Scientist: The target is a bacterial DUF4274 domain-containing protein, or possibly one domain of it, and the starting design is a 63-residue minibinder.

Target sequence: MTNEELEQKEWEILQEFLETATPEEWHIYAAASNYDGNSQGIEWLINNPKIDKATALSIYWYMGAAWYVQFASEAEAIVSYDKETYKMLRLLEQRYTDGFYADYDIWYDPMHPEVGRANDYPKIPVKSPIPELMLKSVGTKVIDLYPEDYDEGIPFEVIVKIDALYDEFIRLNGPLR

Starting binder: MTKDEALVQLKELIENGKGDDQEIKELFRIILAAGDRAAIDALLKGIPSPRRRFRAEVLLNEV

The predicted pose of the binder on its target:
């Protein structure tokens, strides 16, 4: 098994979960996943009109919208190696404003001290200000972001499948070291 | 930062699926500069998640 095959099989396991998940489970994944490695899952969510608008709003902020205000354009963000994130943030702004996403009354507040990210960079120069709508709290239903038997926003039953895949890869190919 | 501090932070980040790749690599570099590859090997052997252990081993090989 190659590294590319491992990555594809891992994505297939995650995609199966996402395709059968609920709006609440999508929100948990968006909130608790590791943004250094979750780009396929987040892209899947951004393109899914059935997610709650609070989930879309939370993704916008967890992807670092507060950091990206310093860039005037996509081309300026290329220097930071974050061109794709800049594009996704602009897409999220458009879709959120246009009512692309669903409404299950899930709560998210960009300004909240625990889950909000709007104040992460209080002194950052602003070239592309955050649209007013993206700063407003939405919904009333507070979701437990760290339920029992979850890890990185994924249920343990899915984690077991991913762990089994990695154990098999290591068994077939040997340790990398 | 000391080798022992780097080991503690490295264990916490890897076990919890946190830390970006460059942060993890820098912690490896600190420990390797102190000559303590055995401490890295012991740490990685103790990580319960094979996915997280695998990520760490990939990053160690890039150092």
């Amino acid at each position: 098994m190659t590294n590319e095959e491992l990555e594809q099989k891992e994505w297939e396991i995650l995609q199966e979960f996402l395709e059968t998940a609920t709006p609440e489970e999508w929100h948990i994944y968006a909130a608790a996943s590791n943004y250094d490695g979750n780009s396929q899952g987040i892209e899947w969510l951004i393109n899914n009109p059935k997610i709650d608008k609070a989930t879309a709003l939370s993704i916008y902020w967890y992807m670092g919208a507060a950091w990206y205000v310093q860039f005037a354009s996509e081309a300026e963000a290329i220097v930071s190696y974050d061109k794709e994130t800049y594009k996704m943030l602009r897409l999220l702004e458009q879709r959120y404003t246009d009512g692309f996403y669903a409404d299950y009354d899930i709560w998210y507040d960009p300004m909240h001290p625990e889950v909000g990210r709007a104040n992460d960079y209080p002194k950052i120069p602003v070239k592309s200000p955050i649209p007013e709508l993206m700063l407003k709290s939405v919904g009333t239903k507070v979701i437990d972001l760290y339920p029992e038997d979850y890890d990185e926003g994924i249920p343990f039953e899915v984690i077991v499948k991913i762990d089994a895949l990695y154990d098999e890869f290591i068994r077939l190919n040997g340790p990398l070291r | 930062m000391t080798k022992d501090e780097a080991l503690v932070q490295l264990k916490e980040l890897i076990e919890n699926g946190k830390g970006d790749d460059q942060e993890i690599k820098e912690l490896f570099r600190i420990i390797l500069a102190a000559g303590d590859r055995a401490a890295i090997d012991a740490l990685l052997k103790g990580i319960p998640s094979p996915r997280r252990r695998f990520r760490a081993e990939v990053l160690l090989n890039e150092v």

What is the site like?

Colleague: It is largely acidic, with target Asp36, Asp151 and Glu152 in loops and Asp163 and Asp167 on a helix. Target Leu6, Tyr166, Phe169 and Leu176 offer a hydrophobic patch, and the chain ends in Arg177. The binder engages mostly through helix 4. All structures and binding changes here are computed, not measured.

Scientist: How would you classify N16T for affinity: enhancing, neutral or detrimental?

Colleague: Neutral, as predicted. Binder Asn16, in helix 1, only grazes target Glu152, and threonine makes no steady contact, so little seems to be at stake. The starting design remains the current lead.

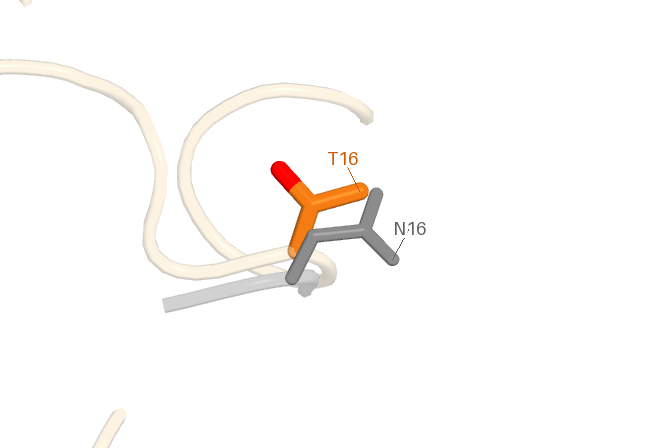
N16T, with the old side chain gray and the new one orange; target residues, blue in close-ups, are too distant to appear here. In every panel, a dashed line is a polar contact in that particular model; the discussion ignores those that don't recur across predictions.

Scientist: Would R37Q+S49N be worth keeping?

Colleague: No, predicted binding declines. Binder Arg37, in helix 3, lies near the like-charged target Arg177, and binder Ser49, in a loop, brushes target Asp163. Removing a repulsion sounds helpful, but the variant cannot be placed reliably, and neither mutation can be blamed alone.

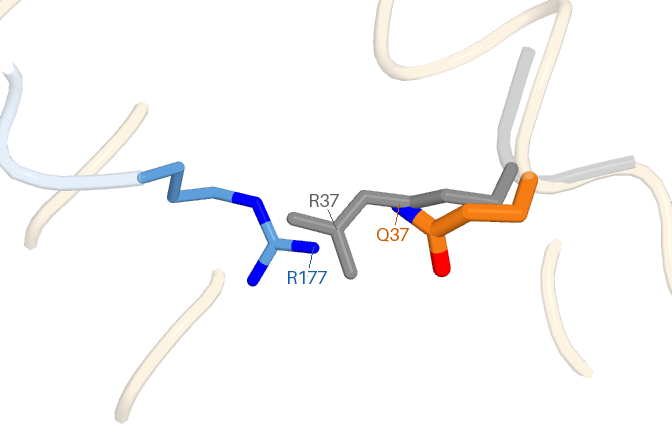
R37Q, with target Arg177.

Scientist: After R52E, does binding go down?

Colleague: Yes, it is predicted to drop. Binder Arg52, in helix 4, forms salt bridges with target Asp151 and Glu152. The new pose is uncertain, but glutamate would presumably turn that attraction into repulsion.

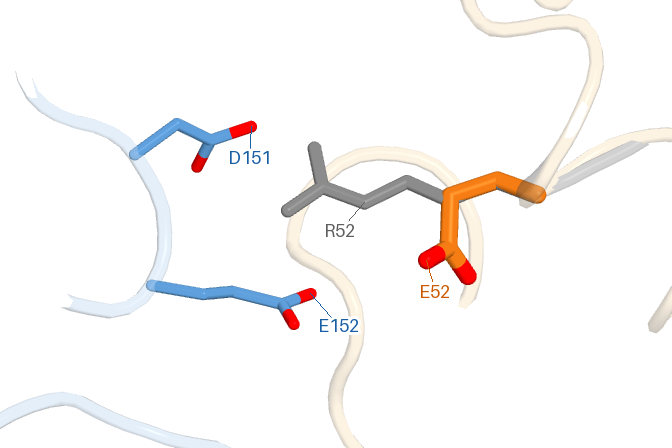
R52E laid onto the earlier design's pose, with target Asp151 and Glu152.

Scientist: Would L44I disrupt binding?

Colleague: No, modelled binding looks undisturbed. Binder Leu44, in helix 3, hardly reaches target Arg177, which may be why a similar side chain is tolerated, though isoleucine's placement is unresolved. The current lead stays.

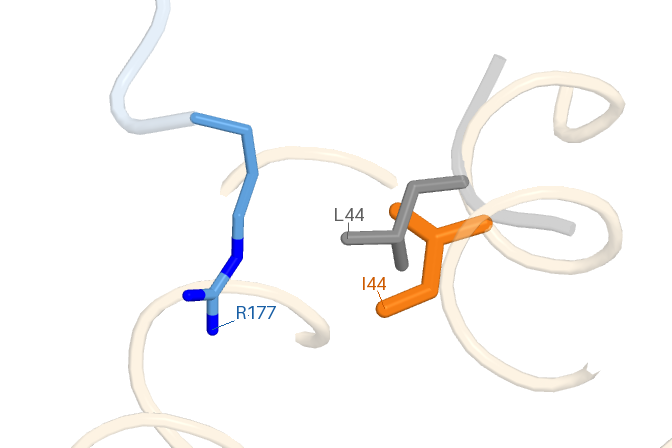
L44I, with target Arg177.

Scientist: Does R51V+N61M bind more tightly than the current lead?

Colleague: No, less tightly, by prediction. In binder helix 4, Arg51 pairs with target Glu152 and rests against Tyr166, while binder Asn61 hydrogen-bonds to the backbone of target Leu176. Valine lacks the charge and methionine the amide, so either loss could matter. There is no dependable pose to settle it.

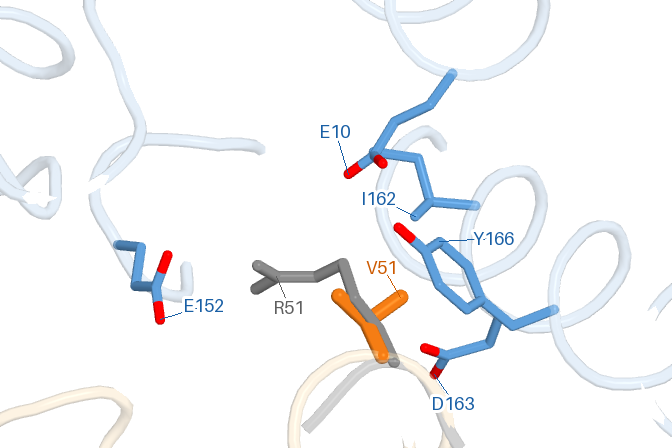
R51V laid onto the earlier design's pose, with target residues including Glu152 and Tyr166.

Scientist: What is the effect of I40W+R51I?

Colleague: Negative, computationally. Binder Ile40, in helix 3, just skims target Arg177, and tryptophan adds considerable bulk there. Isoleucine at 51 cannot keep the salt bridge to target Glu152. Either could hurt, and the variant's arrangement is unclear.

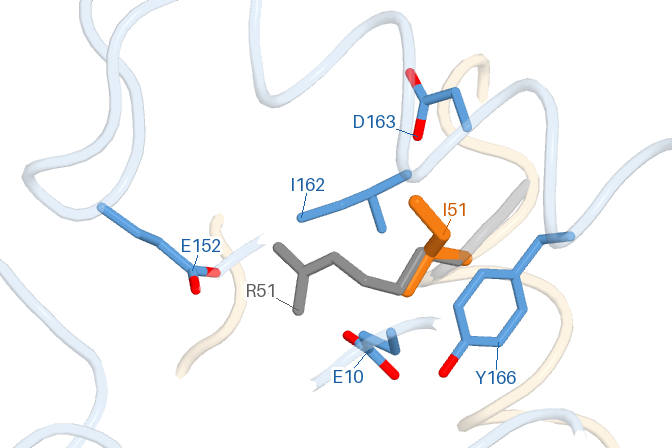
R51I laid onto the earlier design's pose, with target residues including Glu152, Ile162 and Tyr166.

Scientist: Is L60F enhancing, neutral or detrimental?

Colleague: Neutral for predicted affinity. Binder Leu60, in helix 4, lies against target Arg177, whereas phenylalanine only brushes it. That packing apparently contributes little, and the current lead keeps leucine.

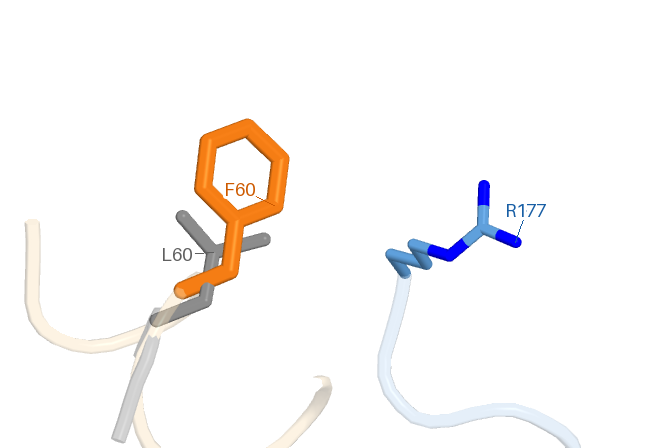
L60F, with target Arg177.

Scientist: If D20K+L44Q were adopted, would it be worth keeping?

Colleague: Not especially; computed binding barely changes. Binder Asp20, in a loop, makes a backbone hydrogen bond to target Asp36, and lysine leans against that residue instead. Binder Asp21 picks up the backbone bond, bringing like charges together, and binder Arg53 gains a salt bridge to target Asp167. Glutamine at 44, like leucine, only grazes target Arg177. The changes may offset one another, and neither mutation is kept.

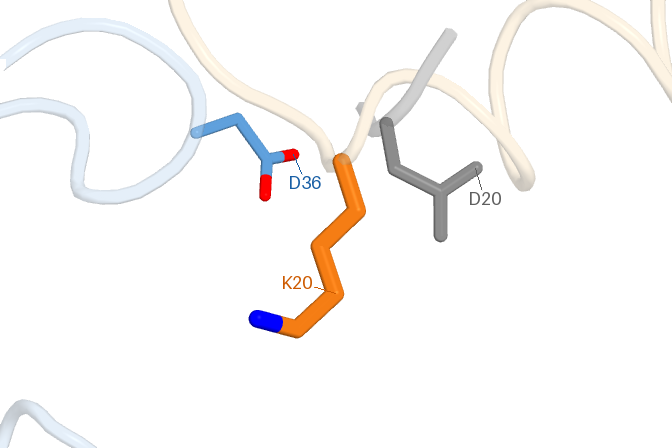
D20K, with target Asp36.

Scientist: Does binding fall after K45D?

Colleague: No, it is predicted to rise instead. Binder Lys45, in helix 3, has no lasting target contact, but aspartate forms a salt bridge with target Arg177. Binder Glu57 gains one to the same arginine. Surrounding that positive charge with acids probably explains the improvement, and this variant becomes the current lead.

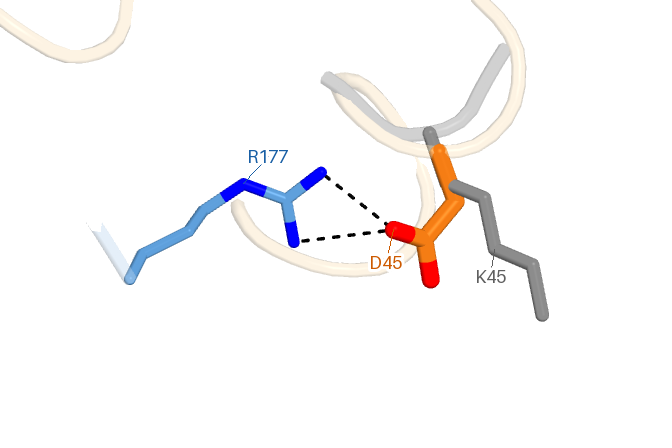
K45D, with target Arg177.

Scientist: Would D45W+R51L disrupt binding?

Colleague: Yes, predicted binding is severely disrupted. Binder Asp45 pairs with target Arg177, and binder Arg51 with target Glu152. Neither replacement can form a salt bridge, so losing both is a plausible cause, although no trustworthy pose emerges.

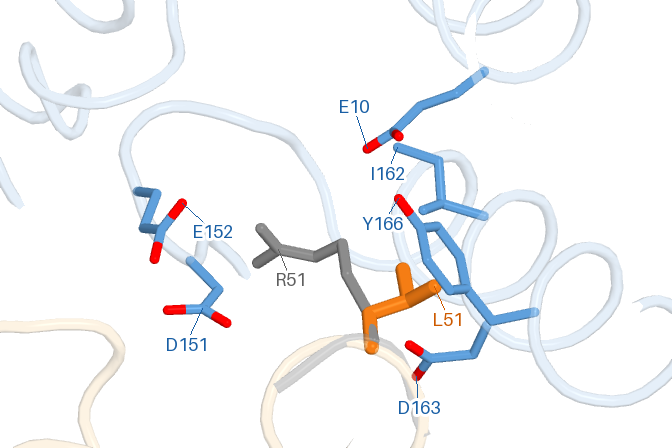
R51L laid onto the earlier design's pose, with target residues including Asp151, Glu152 and Tyr166.

Scientist: Is R51F+E57A a tighter binder than the current lead?

Colleague: No, it is expected to be far weaker. Phenylalanine might still meet target Tyr166, but cannot pair with Glu152. Binder Glu57, in helix 4, sits against target Leu176 and Arg177 and bridges to the latter, while alanine is short and uncharged. The placement is uncertain, but again two charge pairs are probably lost.

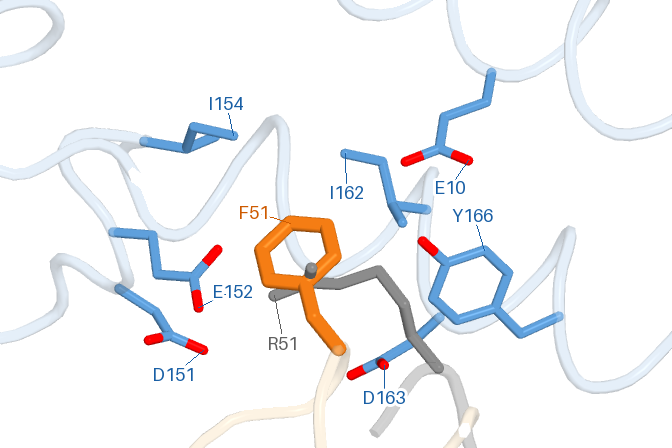
R51F, with target residues including Glu152, Ile154 and Tyr166.

Scientist: What does R51H do to binding?

Colleague: Negative, the prediction says. This variant isolates binder position 51. Histidine is shorter than arginine and mostly neutral, so it probably cannot both pair with target Glu152 and lie along Tyr166. Its pose is unresolved, but that reading fits the other replacements there.

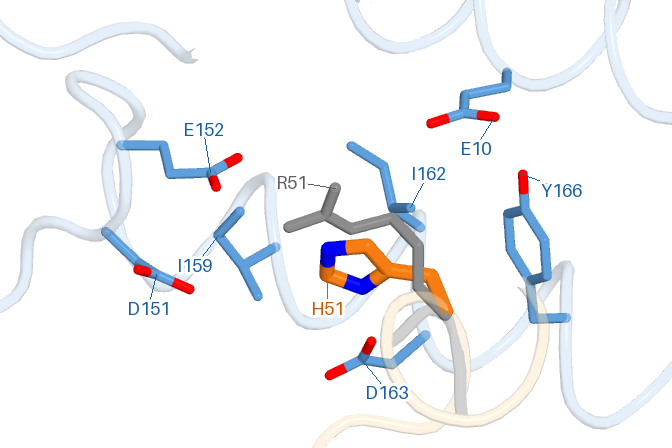
R51H, with target residues including Glu152, Ile159 and Tyr166.

Scientist: How do you classify D21T+F54N?

Colleague: Neutral in the modelling. Binder Phe54, in helix 4, nestles among target Leu6, Tyr166, Phe169, Ile170 and Leu176, and asparagine retains only Tyr166. In helix 2, binder Asp21 scarcely meets target Asp36, whereas threonine hydrogen-bonds to it through both backbone and side chain. Target Asp36 also gains packing from binder Asp20 and a salt bridge from binder Arg55, and binder Asp41 adds a backbone hydrogen bond to target Arg177. These gains may compensate for the lost hydrophobic packing. The current lead is unchanged.

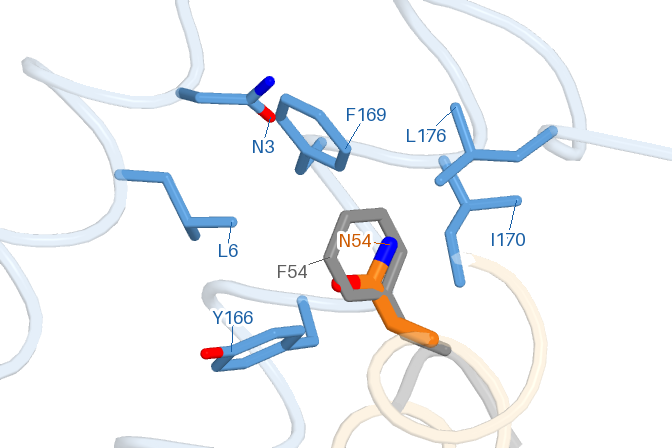
F54N, with target residues including Leu6, Tyr166, Phe169, Ile170 and Leu176.

Scientist: Would N16T be worth adopting now, alongside K45D?

Colleague: Not especially; predicted binding hardly moves. Both asparagine and threonine only skim target Glu152, and the mutation is not carried forward.

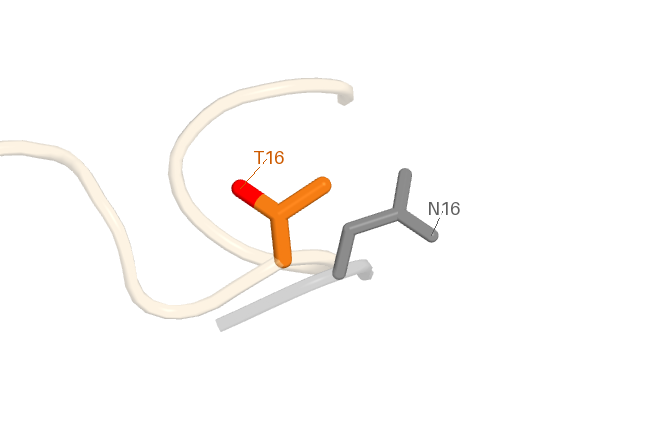
N16T, with no target residue near enough to draw.

Scientist: With D20T+R52H, does binding go down?

Colleague: No, computed binding goes up, making this the current lead. Binder position 20 touches target Asp36 only lightly, before and after. Binder His52 hydrogen-bonds to target Asp151, replacing arginine's salt bridges to Asp151 and Glu152. These contacts do not explain the gain, and neither mutation can take the credit alone.

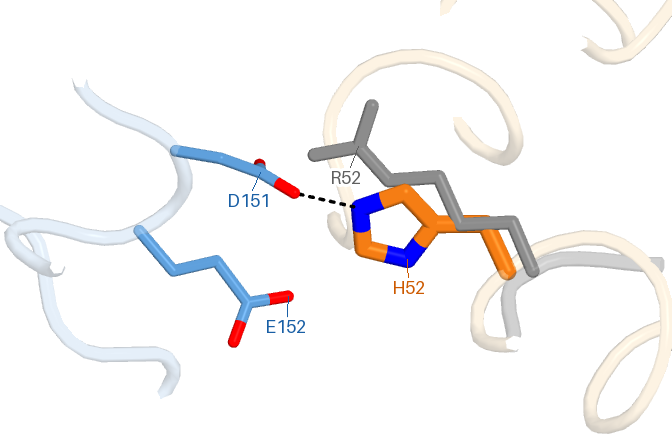
R52H, with target Asp151 and Glu152.

Scientist: Is P50L disruptive?

Colleague: Yes, the predicted loss is large. Binder Pro50, at the start of helix 4, fits against target Asp163, Tyr166 and Asp167. Leucine keeps the latter two but trades Asp163 for target Ile170, which binder Phe54 also picks up. Proline is compact and suits a helix's first turn, so its shape and rigidity may matter more than extra hydrophobic surface.

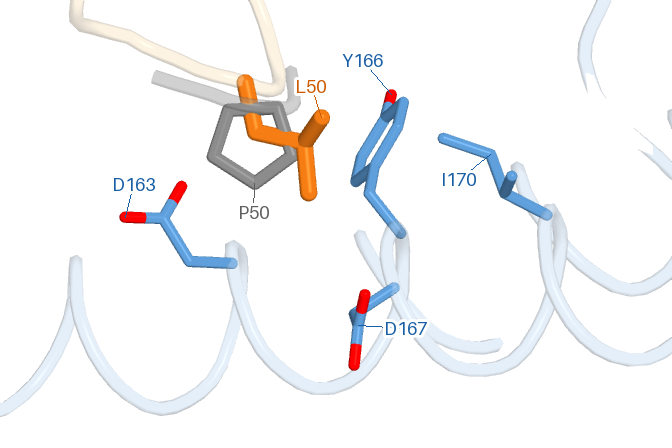
P50L, with target Asp163, Tyr166, Asp167 and Ile170.

Scientist: Does H52K+E57N bind more tightly than the current lead?

Colleague: Yes, more tightly by prediction, and both mutations are carried forward. Binder Lys52 makes a salt bridge to target Asp151 where histidine has a hydrogen bond. Binder Asn57 stays against target Leu176 and Arg177, exchanging glutamate's salt bridge to Arg177 for a hydrogen bond. Binder Asp41 gains packing and a backbone hydrogen bond with that arginine, though binder Arg37 brings a like charge close. The hydrogen bonds from binder Gly17 to target Asn34 and from binder Asn61 to target Leu176 disappear. The restored charge at 52 may help, but the two mutations' effects cannot be separated.

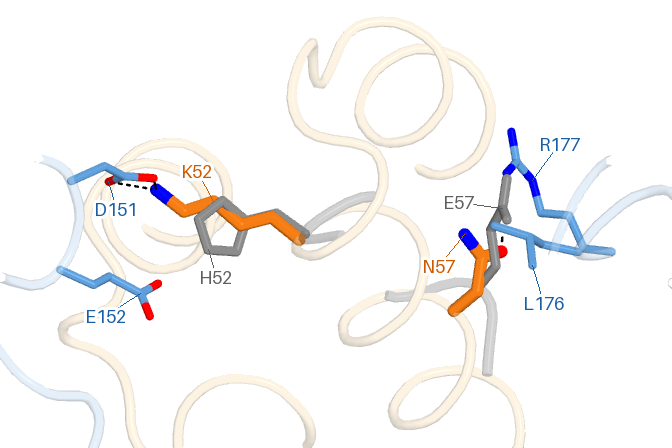
H52K+E57N, with target Asp151, Glu152, Leu176 and Arg177.

Scientist: What is the effect of N16T on this background?

Colleague: Positive, as modelled, so it joins the current lead. Binder Asn16 has no stable contact here, while threonine lightly touches target Asp151 and Glu152. Binder Gly17 regains its backbone hydrogen bond to target Asn34, and binder Ser49 gains a hydrogen bond to target Asp163. Since N16T is neutral on the earlier backgrounds, the benefit is probably indirect and dependent on the other mutations.

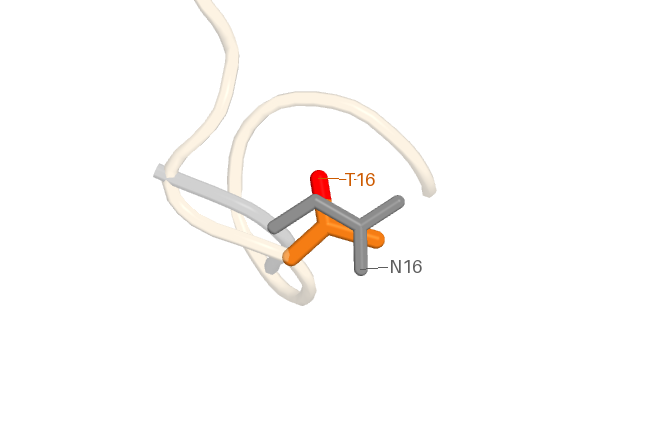
N16T, with no target residue close enough to show.

Scientist: Which design is best overall?

Colleague: That one, which carries N16T+D20T+K45D+R52K+E57N relative to the start. It is predicted to bind far better than the starting design, and its interface is modelled with confidence.

Its sequence is: MTKDEALVQLKELIETGKGTDQEIKELFRIILAAGDRAAIDALLDGIPSPRKRFRANVLLNEV

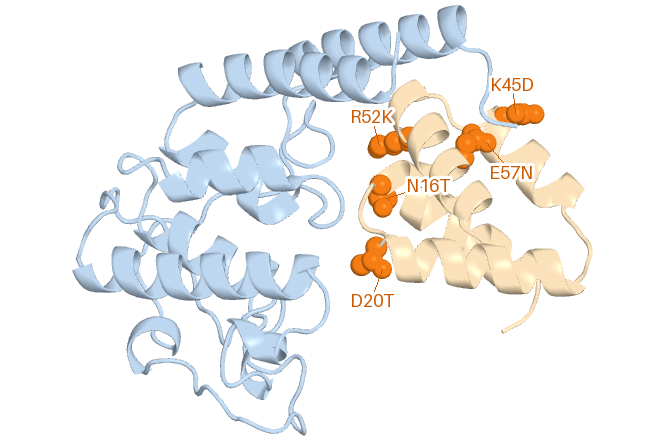
The whole final complex, with the target pale blue, the binder pale orange and the side chains that differ from the start as orange spheres.

Scientist: So what does this target want from a binder?

Colleague: The predictions favor a helix 4 that begins with compact Pro50 against target Asp163, Tyr166 and Asp167. Next comes binder Arg51, long and positive, which in the best design pairs with target Asp151 and Glu152 and lies against Ile162 and Tyr166. Binder position 52 suits a partner for target Asp151, with lysine in the best design and histidine also accommodated. Binder Phe54 covers the hydrophobic patch, although asparagine is tolerated there alongside D21T.

Around target Arg177, they favor acidic and polar side chains, here binder Asp41, Asp45 and Asn57. Backbone hydrogen bonds from binder Gly17 and Gly19 to target Asn34, and from binder Asp21 to target Asp36, extend the interface, and threonine at binder position 16 helps only in context.

They disfavor an acid at binder position 52, leucine in place of Pro50, and the R37Q+S49N pair. They also argue for keeping Arg51, since every variant that replaces it is predicted to bind more weakly.